Target, the gene transfer agent protein from Thalassovita: MTYALTAALQEAIYAQLTSDANLAALVDGVFDALPAGVLPQRYVQIGPEQARARSDKTGAGARHVFEVHVVGRDAGFLPVKQAAARVSDLLVDAPLPMSRGHIVSLRFSQAKATRDRSDDSRRITLRFTAQLYDS

Starting antibody Fv, numbered sequentially along each chain: VH: QVQLQQSGAEVKKPGSSVKVSCKASGGSFSYRRVSWVRQAPGQGLEWMGGIFPALGRINYAQKFQGRVTITADESTSTAYMELSSLRSEDTAVYYCAQRGDYGFGLAYWGKGTLVTVSS VL: SYVLTQPPSASGTPGQRVAISCSGSNSDIGSYKIHWYQQLPGAAPKLLIYSNSNRASGVPDRFSGSNSGTSASLAISRLQSEDEADYYCAALDSSSYSDVFGGGTKVTVL

Modelled complex:
């Protein structure tokens, strides 16, 4: 397992999320790094990611755990939840083309809704587990 | 910063084809949509189609369906637009444009390629 | 396909506020993210506003955008002579994944 699959996975996720017209109607941007200055009203942020080699290598591939955050300054959680649902639909079991390696499986693991009072934002944190194979 | 370098101006006869190139530098070519937009003299902007290189996903405006072919070469970071069966009303500046890090707007534009169709 | 309509022209004197409207082929423009482009004479278009109201990098705060649900608008406050240009609204049509441009508005600074 090399760190090179981490970059390829992030690129594939970005491509999938930015290629969808329905998600484009629900959010103001998709970022792998937040832009400088004022953030838009509702957006998707890709990351963070952790890559772990299996300690038992008998046929197990590498496992990548990553998050996708949907953040908004709406009056309630419904708008960010709608966008988060679309993100999940786009990624779960998606056959994402990768520049290196391929995705064996991509599963939804967890969602968490939080409110950040420092900027009056609402956040849905989606966690996914991707099984990758470098071939 | 992304820069888009387009091929030079062309003069074409009616009924022929033109292929315009758009080479990207300074950014992620494969993971951002490249659009083709034309502008006839004194007229507005008209979207022709676009490609998402990494996904191979191509969309054409209905007006150009059947006459336009959009392709991309990821190894050279170059997008191409070919317009066939040219007519005089196809005389225009042809722009390539690409999304940036700011949502779904077209953040980066080439300088344009003038295509003149005359007999 | 979705059609965006703009007035063909608008004008103002230096220091004034000018607003350019953008309306859709039906009453649902509020479901769209509207982008605005500036095109100076002889130049390529430049992104000013993305997703209704967000300024692109380097765009002065005298440019602002909004979407009321029935109409989108670009406003230029403290109008300057260098603002004389063509302005285009645009949207991504989600049903066809197509970029759609308005017909453009020529802003004249008197």
């Amino acid at each position: 397992m090399t760190y090179a699959l981490t970059a390829a996975l992030q690129e594939a996720i970005y491509a999938q999320l930015t290629s969808d017209a329905n998600l484009a109607a629900l959010v103001d941007g998709v970022f792998d790094a937040l832009p400088a200055g004022v953030l838009p009203q509702r957006y998707v942020q890709i990351g963070p990611e952790q890559a772990r080699a299996r300690s038992d290598k008998t046929g197990a591939g590498a496992r990548h755990v990553f998050e996708v955050h949907v953040v908004g300054r709406d009056a309630g959680f419904l708008p960010v939840k709608q966008a988060a649902a679309r993100v999940s639909d786009l990624l779960v079991d998606a056959p994402l083309p990768m520049s290196r390696g391929h995705i064996v499986s991509l599963r939804f693991s967890q969602a968490k809704a939080t409110r950040d009072r420092s900027d009056d934002s609402r956040r849905i944190t989606l966690r996914f587990t991707a099984q990758l194979y470098d071939s | 910063q992304v820069q888009l370098q387009q091929s030079g101006a062309e003069v074409k006869k009616p009924g022929s084809s033109v292929k315009v190139s758009c080479k990207a530098s300074g950014g992620s070519f494969s993971y951002r949509r490249v659009s083709w937009v034309r502008q006839a003299p004194g007229q507005g902007l008209e979207w022709m189609g676009g490609i998402f290189p990494a996904l191979g996903r191509i969309n054409y405006a209905q007006k150009f369906q059947g006459r336009v072919t959009i392709t991309a070469d990821e190894s050279t970071s170059t997008a191409y637009m070919e317009l066939s069966s040219l007519r005089s009303e196809d005389t225009a500046v042809y722009y390539c444009a690409q999304r940036g890090d700011y949502g779904f707007g077209l953040a980066y534009w080439g300088k344009g390629t003038l295509v003149t169709v005359s007999s | 396909s979705y059609v965006l309509t703009q007035p063909p022209s608008a004008s103002g004197t230096p220091g004034q506020r000018v607003a350019i409207s953008c309306s859709g082929s039906n009453s649902d423009i509020g479901s769209y993210k509207i982008h605005w482009y500036q095109q100076l004479p002889g130049a390529a278009p430049k992104l000013l506003i993305y997703s209704n109201s967000n300024r692109a990098s380097g765009v002065p705060d005298r440019f602002s955008g909004s979407n009321s649900g029935t109409s989108a608008s670009l406003a230029i406050s403290r109008l300057q002579s260098e603002d004389e240009a063509d302005y285009y609204c645009a949207a991504l049509d989600s049903s066809s994944y197509s970029d759609v441009f308005g017909g453009g508005t020529k802003v004249t600074v008197l």

All structures and binding outcomes here were predicted by computer, and none was measured.

Round 1 introduced VH L55→S, VH R99→W and VL Y50→F, and due to these mutations the predicted interaction was severely undermined. VH L55 had rested against target P97, where serine kept no steady contact. Tryptophan packed against target T18 but lost the arginine's hydrogen bond to its backbone, while VL position 50 stayed peripheral. Either VH loss could have mattered, and the starting design remained the parent sequence.

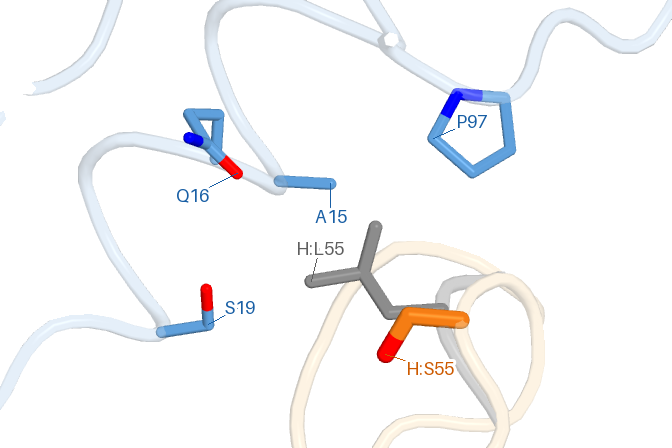
VH L55→S, with the old side chain gray, the new one orange, and target A15, Q16, S19 and P97 blue. Throughout, dashed lines are the polar contacts of just the one model drawn; the text counts only contacts that most of the models share.

In round 2, the binder was changed by VH R32→L and VL S51→R, and a large predicted impairment followed. VH R32 had only grazed target Y14, whereas VL S51 had sat against target D28 and hydrogen-bonded to its backbone. Arginine might seem a natural partner for aspartate, but perhaps lacked room. The variant could not be placed reliably and was dropped.

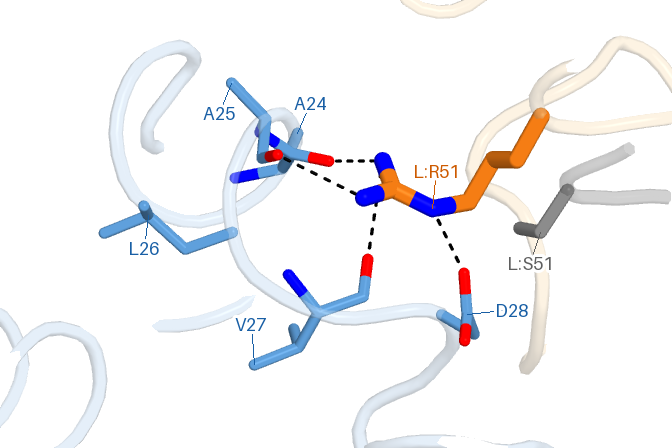
VL S51→R beside target residues A24 to D28.

In round 3, the predicted affinity conferred by VH D101→K and VH G103→H roughly equalled that of the parent sequence. Lysine removed a negative charge near target D32, and its backbone hydrogen-bonded to target Y14. Histidine, like the glycine, only brushed target D28 and G29. Two hydrogen bonds to the target T18 backbone disappeared, possibly offsetting the gains, and the pair was not kept.

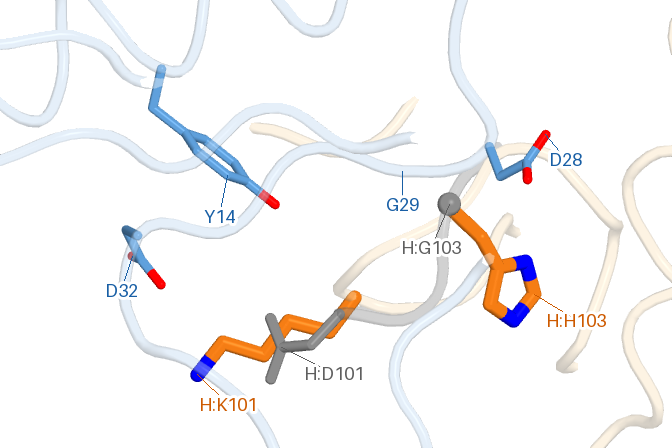
VH D101→K and G103→H with target Y14, D28, G29 and D32.

For predicted binding, round 4's VH Y31→R, R57→N and G103→P were highly detrimental. The tyrosine had lain against target E11 and A15, and VH R57 had made two hydrogen bonds to target S19. Asparagine may have been too short to replace it, and proline may have distorted CDR-H3. No dependable pose emerged to separate these explanations, and the parent sequence stood.

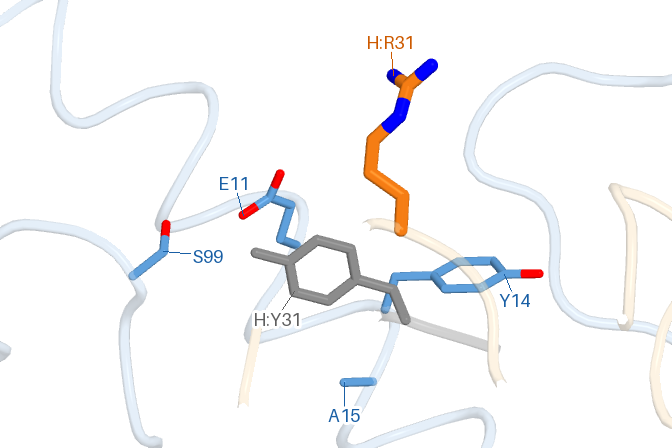
VH Y31→R near target E11, Y14, A15 and S99.

Due to VL K33→Y and VL S94→F in round 5, the modelled interaction was greatly weakened. VL K33 had formed a salt bridge with target D28, and VL S94 had touched target A21. The rejected variant's placement was uncertain, but an uncharged tyrosine could not have preserved that salt bridge.

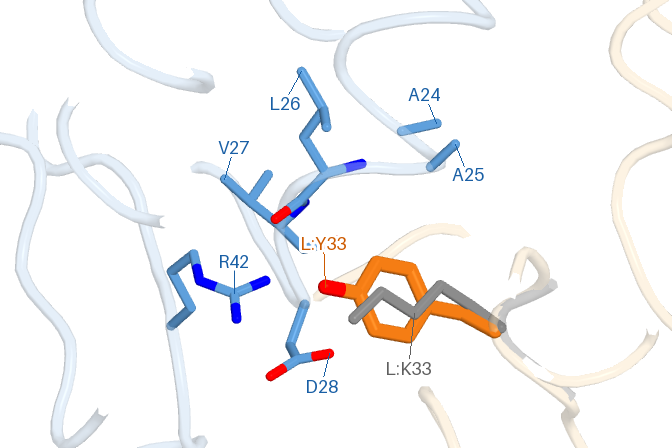
VL K33→Y laid onto the parent's pose, with target A24 to D28 and R42.

Round 6 changed the binder by VH R32→T and VL S51→K, and predicted binding fell steeply. As in round 2, a long, positive side chain replaced the serine beside target D28, and no trustworthy complex resulted. Crowding was again plausible, although both discarded variants had also lost VH R32, which might have mattered beyond its slight contact with target Y14.

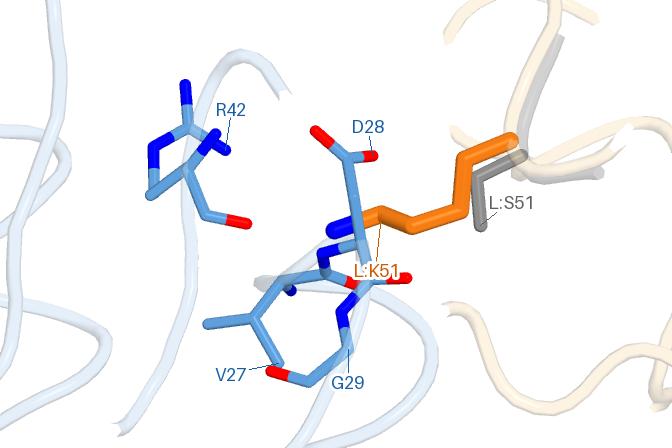
VL S51→K laid onto the parent's pose, with target V27, D28, G29 and R42.

The affinity computed for VH A54→S and VH D101→K in round 7 about matched that of the parent sequence, which was retained. VH position 54 made only glancing contact before and after. Lysine again removed the like-charge pairing with target D32 but merely skimmed target Y14, V30, F31 and A33, suggesting that relieving this repulsion was worth little here.

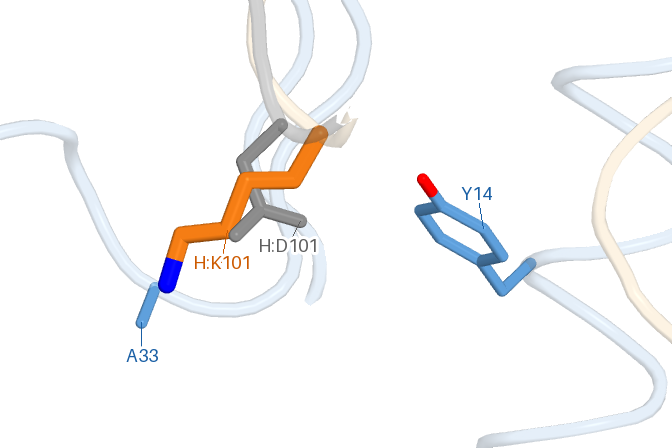
VH D101→K with target Y14 and A33.

In round 8, VH F104→P and VL K33→T were predicted to be very harmful to binding. They removed both an aromatic ring lying against target T18 and A24 and the salt bridge to target D28. The variant had no reliable pose and was set aside, with either loss a possible cause.

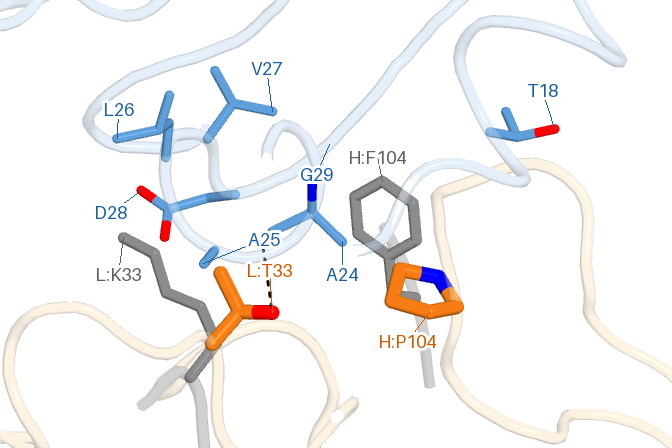
VL K33→T and VH F104→P with target T18 and A24 to G29.

Owing to VH F52→L and VH F104→G in round 9, the predicted interaction was weakened. Leucine scarcely reached target A15 and S19, which VH F52 had covered, and glycine had no side chain to offer target T18 and A24. New contacts from VH D101 to target Y14, V30 and F31 apparently could not make up for the two rings, so the parent sequence stayed.

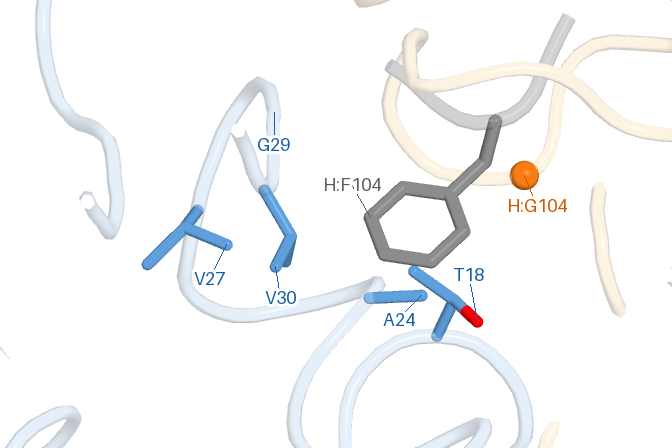
VH F104→G with target T18, A24, V27, G29 and V30.

In round 10, the binder received VH G100→Y and VL S51→Y, and the predicted consequence was severe impairment. Bulky rings replaced a glycine close to target Y14 and the serine against target D28. Steric crowding was a reasonable inference, though no convincing pose was found, and neither mutation was kept.

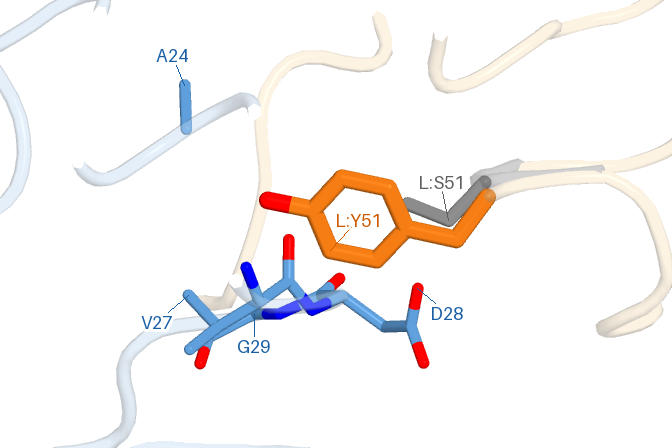
VL S51→Y laid onto the parent's pose, with target A24, V27, D28 and G29.

The expected affinity with round 11's VL S31→F and VL N54→L trailed that of the parent sequence. Phenylalanine grazed target A25 as serine had, and leucine met target P40 as asparagine had, so the local contacts did not explain the decline. Elsewhere in this rejected variant, VH F104 lost its packing against target T18.

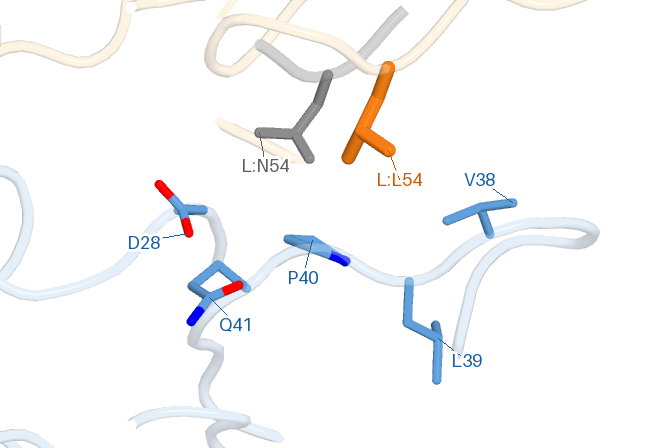
VL N54→L with target D28 and V38 to Q41.

For predicted binding, VH R99→Q, Y102→E and G103→H in round 12 were beneficial. Glutamine preserved the hydrogen bond to the target T18 backbone that tryptophan had lost. VH Y102 had made no steady contact, but glutamate packed against target F31 and formed a backbone-to-backbone hydrogen bond with target V30, despite lying near the negative target D32. Histidine remained marginal, while VH F104 gained packing against target V30, and VL K33 against target L26 and V27. Closer seating of CDR-H3 probably helped, although no single mutation could be credited. All three entered the parent sequence.

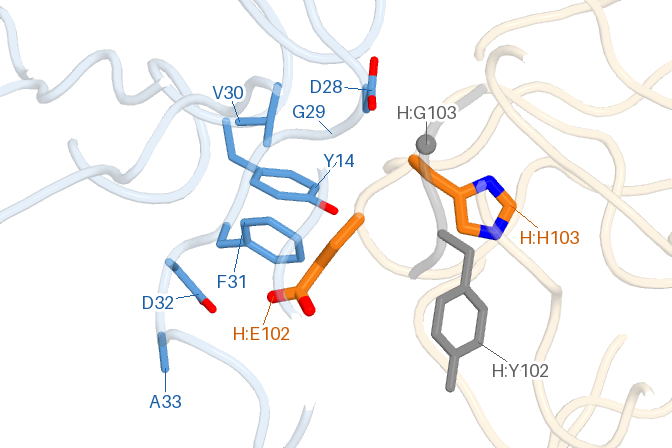
VH Y102→E and G103→H, with the old binder laid onto the new pose, beside target Y14 and D28 to A33.

Due to VH L55→I and VL K33→Q in round 13, the computed interaction was badly undermined. The leucine had contacted target A15 and P97, while the lysine had run along target A25 to V27 and paired with D28. Glutamine lacked the charge for that pairing, and isoleucine's branching may have fitted poorly. The pose was unresolved, and both mutations were dropped.

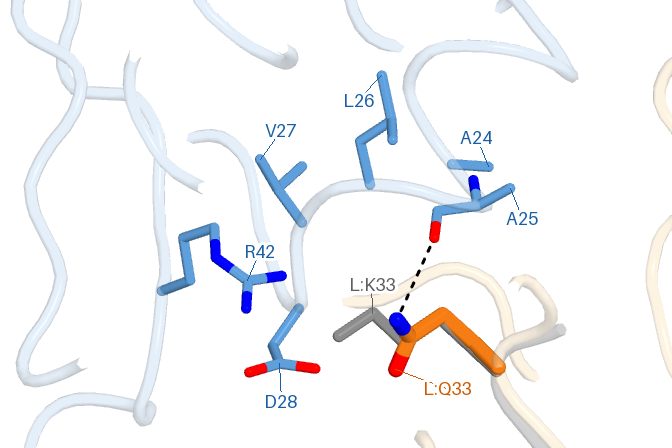
VL K33→Q with target A24 to D28 and R42.

Round 14 altered the binder by VH F52→S, R57→N and H103→Q, and a large loss of predicted binding followed. The histidine had hardly touched the target, but the phenylalanine and arginine had both held target S19, by packing and hydrogen bonding respectively. Shortening both probably loosened the hold on that helix, though the variant could not be positioned with confidence. The parent sequence was unchanged.

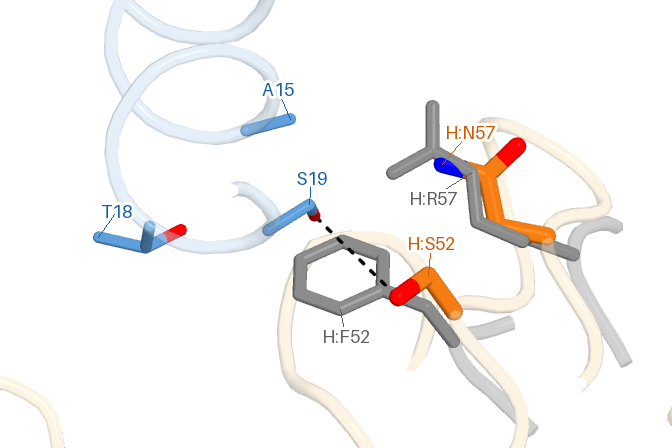
VH F52→S and R57→N with target A15, T18 and S19.

In round 15, the modelled affinity conferred by VH R57→Y and VL S94→L fell below that of the parent sequence. Tyrosine leaned on target S19 without the arginine's hydrogen bonds, and leucine only brushed target A21 and N22, where serine had packed. More hydrophobic surface seemed a poor substitute for those contacts, and neither mutation was adopted.

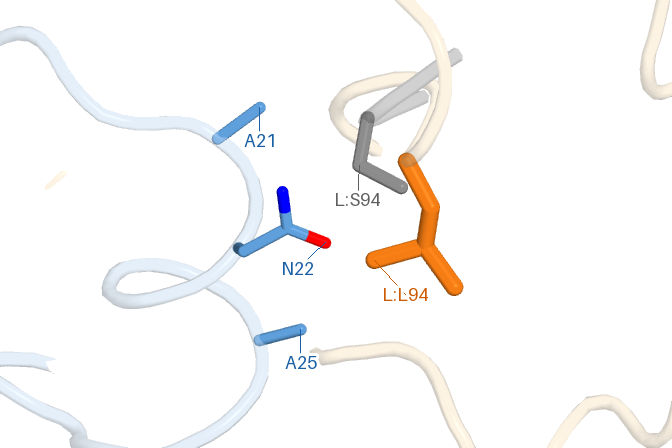
VL S94→L with target A21, N22 and A25.

Round 16's VH D101→K and VL S94→R were predicted to benefit binding. VH position 101 went from no steady contact to a backbone hydrogen bond with target Y14. The long arginine packed against target N22 and A25, where serine had met A21 and N22. VH D101→K had appeared in two neutral pairs, which hinted at a role for the arginine, but CDR-H3 had since changed, so the credit remained uncertain. Both were carried forward.

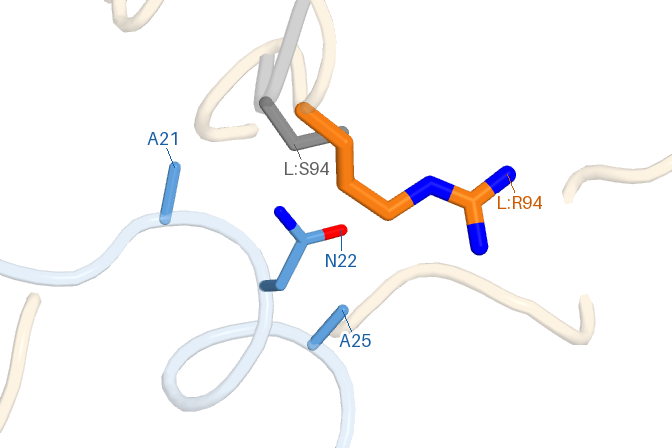
VL S94→R with target A21, N22 and A25.

Due to VH Y31→D and VL Y97→Q in round 17, the predicted interaction was reinforced. Aspartate kept the tyrosine's packing against target Y14 but gave up its contacts with target E11 and A15. Glutamine hydrogen-bonded to the backbone of target A21, whereas VL Y97 had bonded to that of S19, and its packing narrowed to A21. VH R57 also lost its bond to the target S19 backbone, so the contacts did not readily explain the gain. Both mutations were kept.

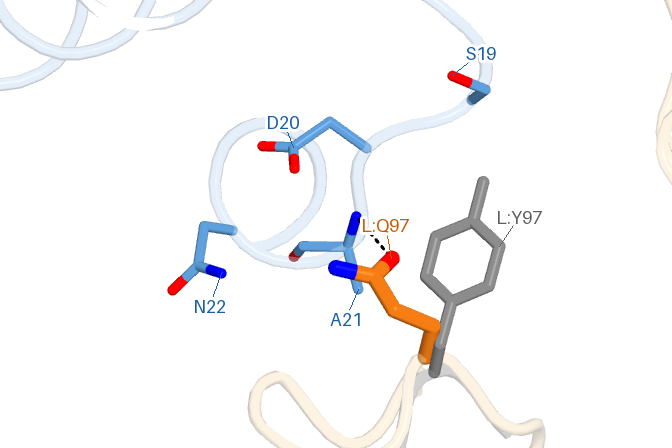
VL Y97→Q with target S19, D20, A21 and N22.

The best design came from round 17 and was predicted to bind far better than the start. It carried VH Y31→D, R99→Q, D101→K, Y102→E and G103→H, with VL S94→R and Y97→Q.

Its sequence: VH: QVQLQQSGAEVKKPGSSVKVSCKASGGSFSDRRVSWVRQAPGQGLEWMGGIFPALGRINYAQKFQGRVTITADESTSTAYMELSSLRSEDTAVYYCAQQGKEHFGLAYWGKGTLVTVSS VL: SYVLTQPPSASGTPGQRVAISCSGSNSDIGSYKIHWYQQLPGAAPKLLIYSNSNRASGVPDRFSGSNSGTSASLAISRLQSEDEADYYCAALDRSSQSDVFGGGTKVTVL

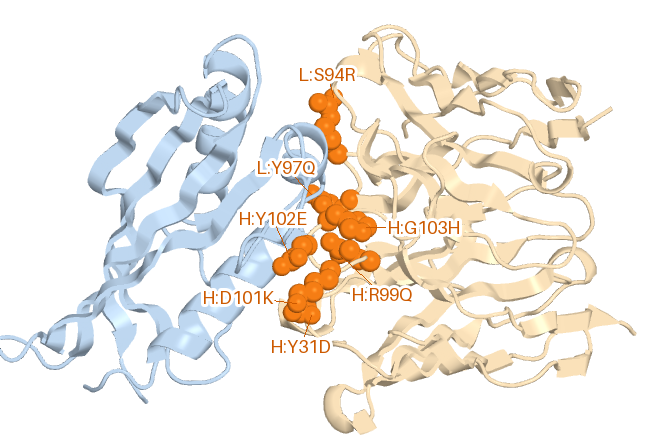
The whole final complex, with the target pale blue, the binder pale orange and the side chains that differ from the start as orange spheres.

Overall, the predictions favored a binder that covered the target's helices between Y14 and L26 and the loop from V27 to F31. On VH, this meant aromatic rings at 52 and 104, leucine at 55, arginine at 57 to hydrogen-bond with target S19, and a donor such as glutamine at 99 for the target T18 backbone. On VL, it meant lysine at 33 to pair with target D28 and a small serine at 51 beside it. The predicted gains came with VH E102 lying along target V30 and F31, VH K101 and D31, and the long polar VL R94 and Q97 against target A21, N22 and A25.

The predictions disfavored variants that removed the charge at VL 33, enlarged VL 51, put large hydrophobic residues at VL 94, or replaced VH F52, L55, R57 or F104. Because mutations always came in groups, each of these preferences remained an inference.